# Design review of a minibinder against a PIN domain protein

The target was a PIN domain-containing protein from Chloroflexota.

Target sequence, possibly a single domain: MRWLWQTGQTWKSEMNGSATVIDASLAVKLVLPNPLRAQCRTVIDRLMHEGHKLIAPTLWTYETTSTVCKAIHFGHLTTEEGRRVLDHLARLGVQQIPPDETQNRRALEWSLRLKRVAAYDSYYLALAETFQCNLWTADRRLVNVVHLSWVRWAGEASE

Starting binder sequence: MSDYNLSSEEIRELFRRYLEALDRLDDADPSGAALGEAARFLREADAFAARNPDAFRGADDDDWY

Structure prediction before any mutation:
């Protein structure tokens, strides 16, 4: 077992220091009607039971908030309901990690490797790579593009 | 199969009830019956979404939109 975090880190053991990146696609499926909520919930419950710290790039909050804004715009939610959805998302306890120059370079390299025109998804990959942990996503396209054992599709979970 | 069309009002009501169910599951002291009702409604709503993916375009499976 390789160290994910060297000095000052506590997740030498699987229960004490494990991190996992989750993206916005997974998180919003916990709070809006969709066919993958049960699988997404199973993934989250398992990770929390195993003591994983859920992390994401700060991009996560922009993406989840924008999804709520869109739902209000299309009349699915009222403004007050949108605030309640944000409260549900906040209770997931996702620690948001701001990028630095290393993350910017890694995200760019991922985008170039995958021949993508933007780097947004690549920040999730860069973060998971830096922490040497899994990325869980509800976006099947991302999983199919990268073909990596540490990029996991939430739909694979059994209920 | 997926050609059923919900009215805007029906979609709005589904979202309202969905959020009420989520709120119930987070309640600090819910009755067992209320928890059961909320969990059942979420499962039914999610099954409906599976059968009618176009009805939920604003909450699609695209990470950005």

Every structure and binding outcome here came from prediction rather than measurement.

1. Our calculations indicated that F15L strongly disfavored complex formation relative to the starting design. F15, on the binder's first helix, had rested against target L32, P33, H76 and L77. With leucine, the binder could not be placed reliably, suggesting that a smaller aliphatic side chain could not stand in for the ring. The starting sequence remained the working design.

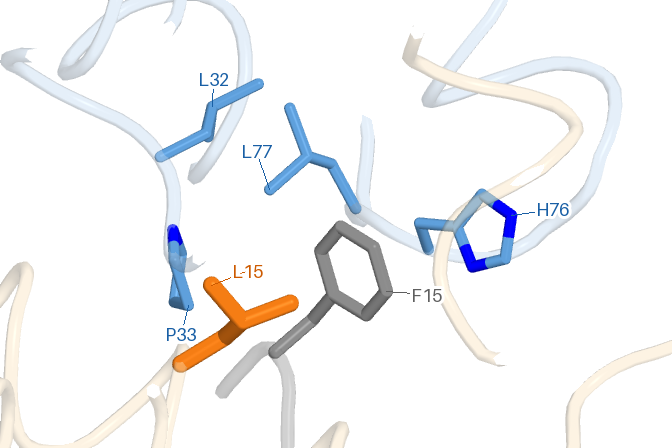
F15L beside target L32, P33, H76 and L77, with the old side chain gray, the new one orange and target residues blue. Dashes in these pictures mark polar contacts in a single prediction; a bond that most other predictions lack is treated as absent in the text.

2. In the model, L22Y rendered the binder far less sticky toward the target. L22, further along helix 1, had fitted against target V31 and H88. Tyrosine may have been too bulky or polar there, although the variant gave no dependable pose in which to check.

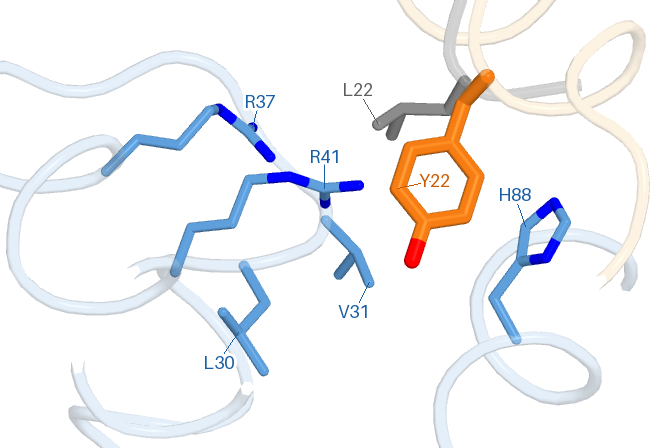
L22Y with target L30, V31, R37, R41 and H88.

3. L22V appeared to impair predicted binding severely, and the binder's placement was again uncertain. Valine is hydrophobic but shorter than leucine and less suited to a helix. Losses with both a larger and a smaller residue suggested that target V31 and H88 called for a close match in shape.

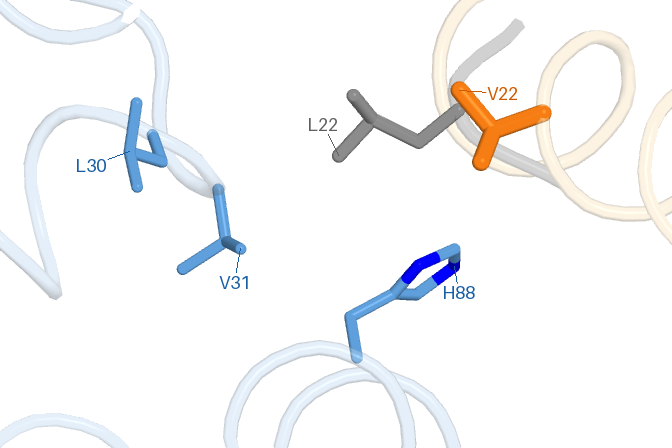
L22V laid onto the earlier design's pose, near target L30, V31 and H88.

4. When F15H/Y18D/A59V was applied, predicted binding fell sharply and no credible pose emerged. On helix 1, binder Y18 had covered target V31, L32 and P33 and hydrogen-bonded to R37, while binder loop residue A59 had no lasting contact. Making two neighboring aromatic positions more polar probably spoiled their shared packing, but no single mutation could be blamed.

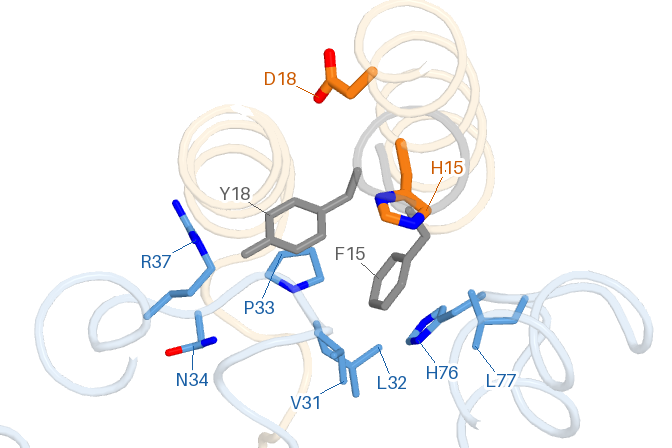
F15H/Y18D laid onto the earlier design's pose, with target V31, L32, P33, N34, R37, H76 and L77.

5. The F15H/L42D/D61Y variant was predicted to engage the target less strongly than the working design did. Besides replacing the F15 ring, it put a carboxylate where L42, on binder helix 2, had leaned on target R37. Binder loop residue D61 had no persistent partner. Without a reliable pose, contacts could not explain why this loss was milder than the earlier ones.

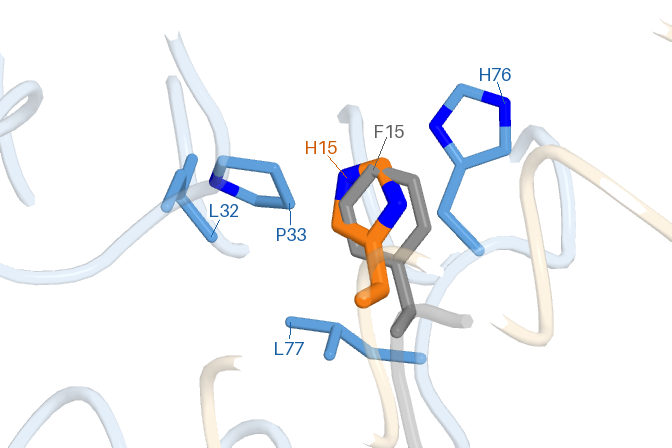
F15H with target L32, P33, H76 and L77.

6. The prediction marked Y18R as probably a much worse binder, with no well-defined placement. Arginine removed the ring that had lain over target V31, L32 and P33. It would also have brought a positive charge close to target R37, so lost packing and repulsion were both plausible causes.

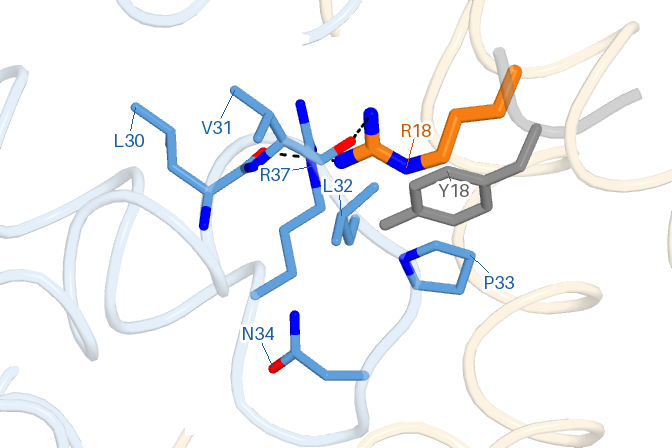
Y18R with target L30, V31, L32, P33, N34 and R37.

7. Calculations indicated that L19A/D26E/L42D heavily disfavored complex formation, leaving the pose unresolved. On helix 1, binder L19 had packed against target E81, R84 and V85, and binder D26 had formed a hydrogen bond with target H88 and a salt bridge with R91. Alanine removed hydrophobic bulk, glutamate lengthened the acidic side chain, and aspartate replaced the leucine beside target R37. Their separate costs were unknown.

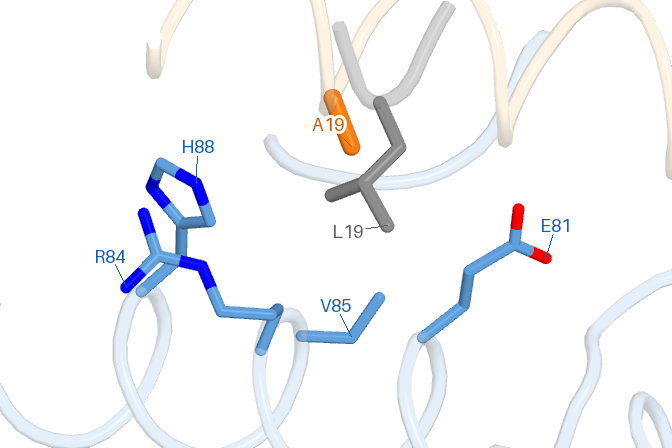
L19A laid onto the earlier design's pose, near target E81, R84, V85 and H88.

8. As modelled, W64L made the binder far stickier, and the variant became the working design. In the binder's C-terminal loop, W64 had only grazed target K70. L64 formed a backbone hydrogen bond to K70 and packed against target H76. Binder P53 and F56 also gained contact with target P35, and F56 with N34, while binder A50 drew back from P35. Removing the bulky indole may have let the whole tail settle onto the target.

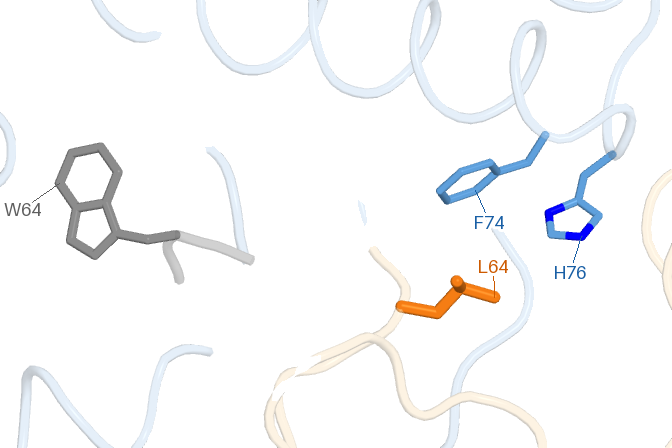
W64L with the old binder laid onto the new pose, beside target F74 and H76.

9. F15L/Y18Q/Y65I appeared to weaken computed binding greatly and gave no trustworthy pose. In the working design, the binder's terminal Y65 nestled among target L32, T67, K70, A71, F74 and H76, hydrogen-bonding to H76. The variant removed three interface rings at once. F15L had already been costly alone, so the result said little about the other two mutations.

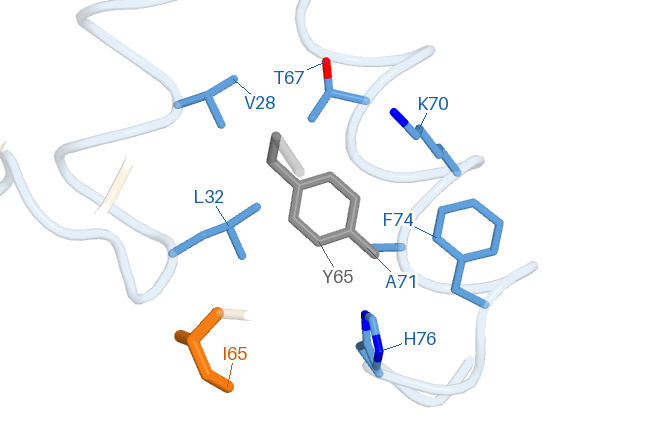
Y65I laid onto the earlier design's pose, among target V28, L32, T67, K70, A71, F74 and H76.

10. With D46Y applied, predicted binding dropped steeply and the binder's position became uncertain. D46, on binder helix 2, had lain against target R37 and formed a salt bridge with it. A large neutral ring could not supply that charge pairing, which probably helped hold the second helix in place.

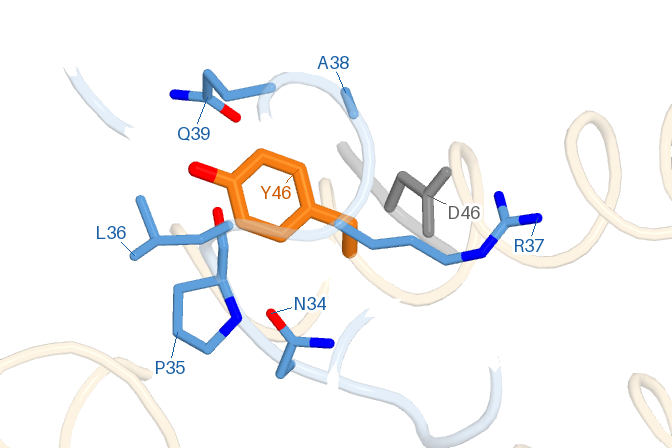
D46Y laid onto the earlier design's pose, with target N34, P35, L36, R37, A38 and Q39.

11. The F15H/D23N/D63R variant engaged the target far less strongly in the model than the working design did. Binder H15 kept target P33, H76 and L77 but missed L32. On helix 1, D23 had made a salt bridge to target R84 and a hydrogen bond to H88, whereas neutral N23 scarcely reached either. In the tail, reversing the charge of D63 broke its salt bridge to target K29. Any of these losses could have contributed.

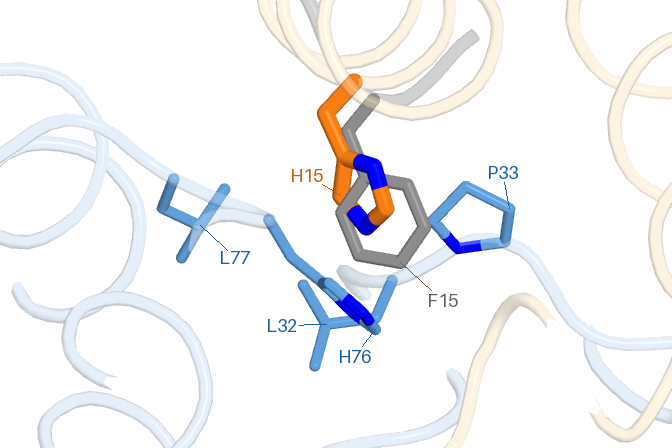
F15H beside target L32, P33, H76 and L77.

12. The computed verdict on R12N/F15W/L42M was a probable large loss of binding. R12, on binder helix 1, had hydrogen-bonded to the backbone of target H76 and paired with E81, and asparagine lacked its reach and charge. Tryptophan may have crowded the F15 site, while binder L42 had by now only brushed target R37. No convincing pose was available to test these readings.

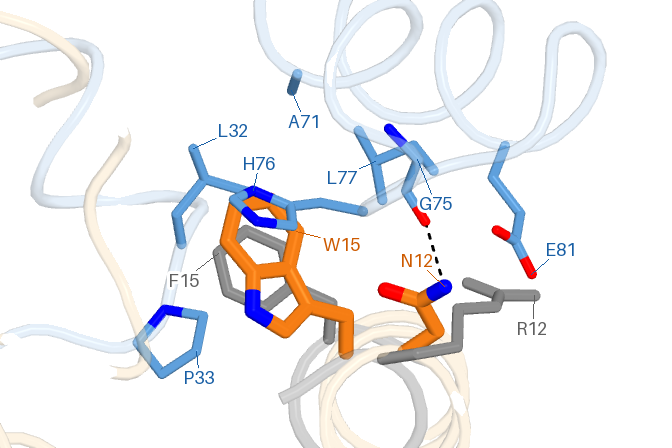
R12N/F15W with target L32, P33, A71, G75, H76, L77 and E81.

13. Our calculations indicated that F15M greatly disfavored complex formation. Like histidine, methionine kept target P33, H76 and L77 but lost L32. Binder R12 also lost its bonds to target H76 and E81, and binder L14 came off target P33. Hydrophobicity alone seemed insufficient, and the flat phenyl ring may have both spanned the site and positioned its neighbors.

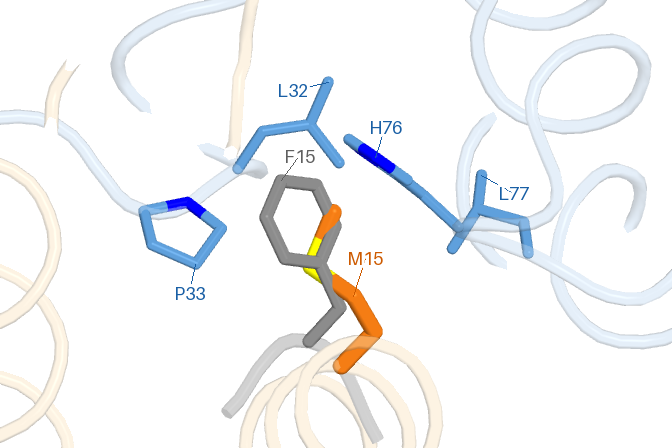
F15M with target L32, P33, H76 and L77.

14. In the prediction, Y18L/A49I/D61A left the binder much less sticky. Binder L18 retained target L32 and P33 but no longer reached V31 or R37. On helix 2, I49 extended alanine's contact with target N34 to P33 and P35. In the binder's loop, positions 60 and 61 lost backbone hydrogen bonds to target R141, and F56 left target N34 and P35. Isoleucine may have displaced F56, though none of these mutations was tested alone.

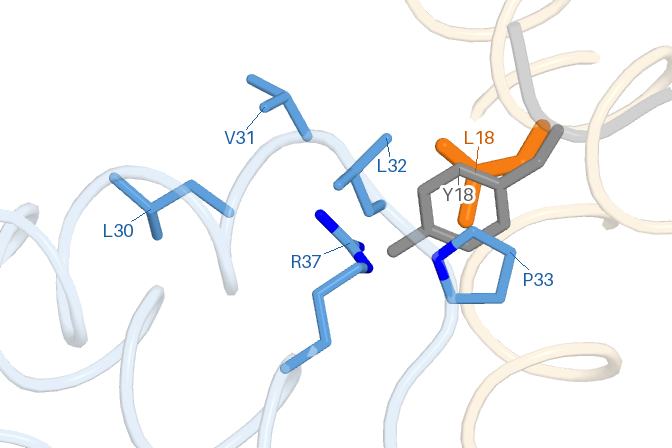
Y18L with target L30, V31, L32, P33 and R37.

15. Y18F appeared to improve predicted binding and joined W64L in the working design. Phenylalanine preserved the packing on target V31, L32, P33 and R37, giving up only the hydrogen bond to R37. The ring therefore seemed to be the useful part. The hydroxyl may have cost more to bury than its bond repaid, although the contacts alone did not explain the gain.

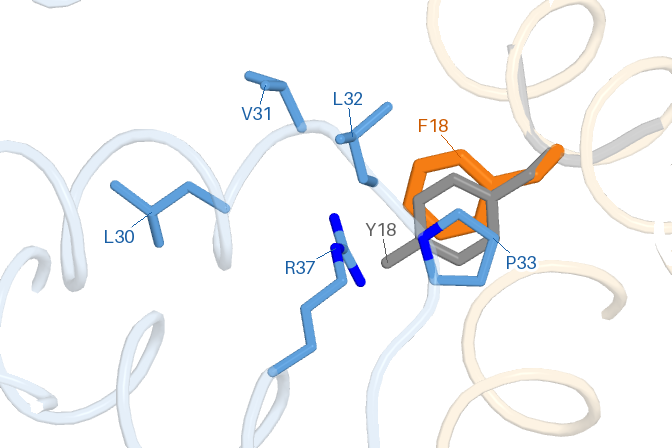
Y18F with target L30, V31, L32, P33 and R37.

16. When F18Y/A50R/Y65F was introduced, computed binding went down sharply. The restored binder Y18 packed as before without regaining its hydrogen bond, and R50 on helix 2 only skimmed target P35 and A38. Binder F65 kept target L32 and T67 and gained V28 and a backbone hydrogen bond to K29, but left K70, A71, F74 and H76. Binder L64 also lost its bond to target K70. The hydroxyl of Y65 may have oriented the tail, though the reversion at position 18 probably contributed too.

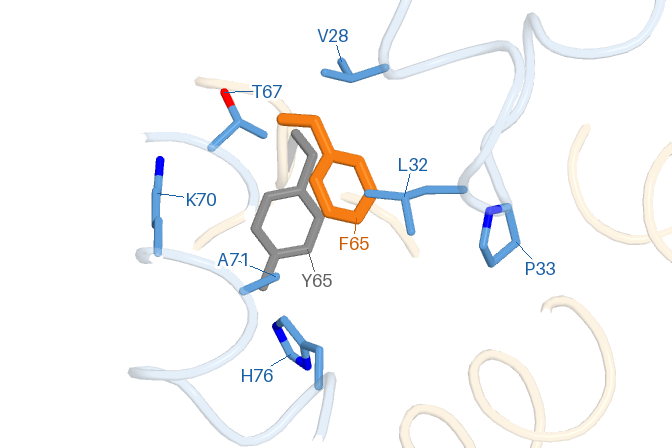
Y65F among target V28, L32, P33, T67, K70, A71 and H76.

17. The Y65K variant was predicted to engage the target far more weakly than the working design did. Lysine abandoned the tyrosine's site, forming a salt bridge with target E63 and touching D121. The pose shifted, taking binder I11 and R12 out of their packing on target H76, and binder F15 off target L32. The new charge pair apparently could not make up for the lost aromatic anchor.

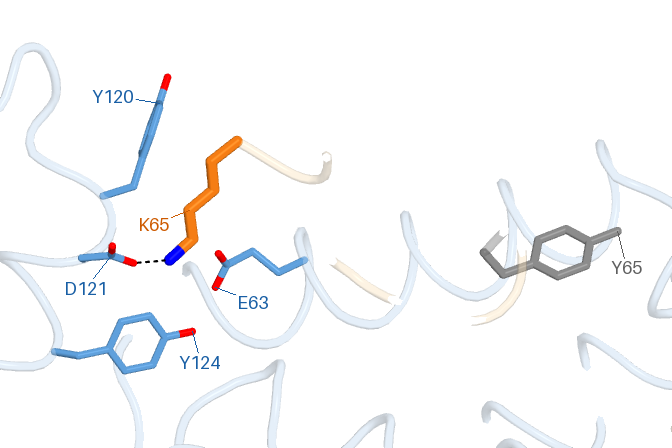
Y65K with the old binder laid onto the new pose, near target E63, Y120, D121 and Y124.

18. The model marked I11F/L19I/G58D as probably a better binder, and all three mutations were carried forward. On helix 1, F11 lay against target H76 as isoleucine had, while I19 kept target E81 and V85 and traded R84 for L77. Binder loop residue D58, like the glycine before it, made no lasting contact, and binder Y65 lost touch with target F74. A ring beside histidine or a more hydrophobic partner for position 19 could have helped, but the gain could be assigned only to the set.

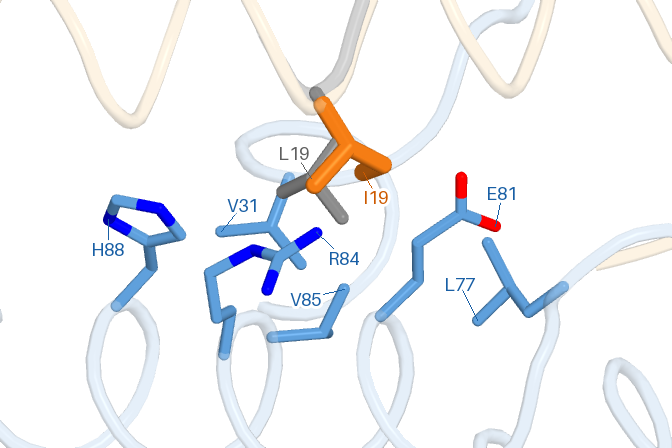
L19I with target V31, L77, E81, R84, V85 and H88.

19. Calculations indicated that Y65Q disfavored complex formation, so the working design was kept. Glutamine left the site formed by target L32, T67, K70, A71 and H76 and made only glancing contact with target D139 and R141. Binder D63 also lost its salt bridge to target K29. Hydrogen-bonding capacity without a ring seemed insufficient to seat the tail.

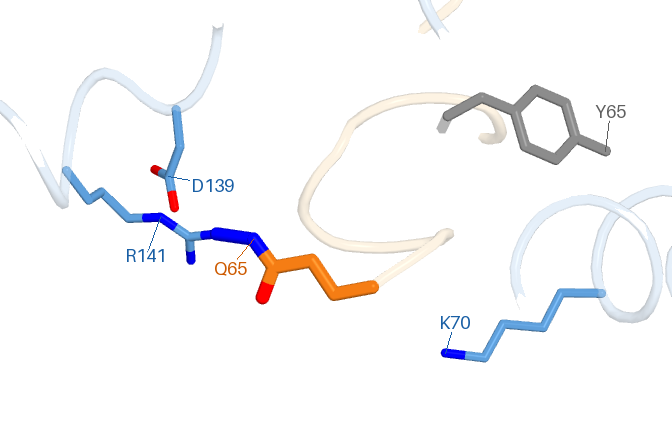
Y65Q with the old binder laid onto the new pose, near target K70, D139 and R141.

The best design overall was variant 18, carrying I11F/Y18F/L19I/G58D/W64L. It was predicted to bind far better than the starting design, and its interface was modelled with confidence.

Final binder sequence: MSDYNLSSEEFRELFRRFIEALDRLDDADPSGAALGEAARFLREADAFAARNPDAFRDADDDDLY

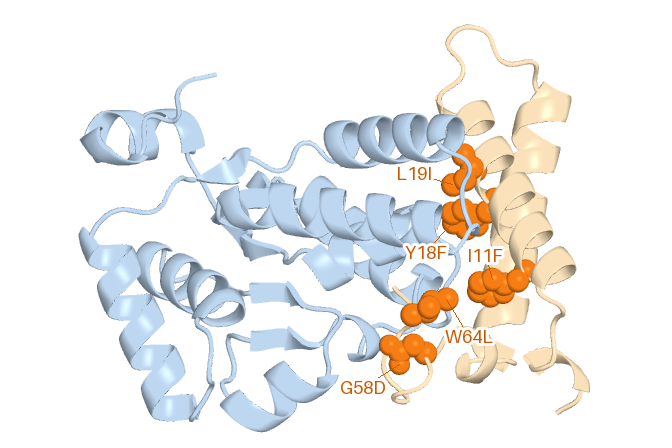
The final complex, with the target pale blue, the binder pale orange and side chains that differ from the start as orange spheres.

For this target, the predictions favored a hydrophobic face on binder helix 1. F15 spanned target L32, P33, H76 and L77, and F18 covered target V31 to P33 and R37. Leucine suited position 22, against target V31 and H88, better than either tyrosine or valine. F11 and I19 extended that face, although they were favored only in combination with D58.

Around this core, the favored designs matched the target's charges: binder R12 with target E81, and binder D23, D26, D46, D62 and D63 with target R84, R91, R37, R141 and K29, respectively. Of these, only D46 was mutated alone. In the tail, the predictions preferred leucine to tryptophan at position 64, and tyrosine at 65, where it supplied both ring packing and a hydrogen bond to target H76.

The predictions argued against replacing binder F15, resizing L22, putting non-aromatic residues at positions 18 or 65, and exchanging D46 for a bulky neutral residue. With less certainty, they also argued against removing the other paired charges.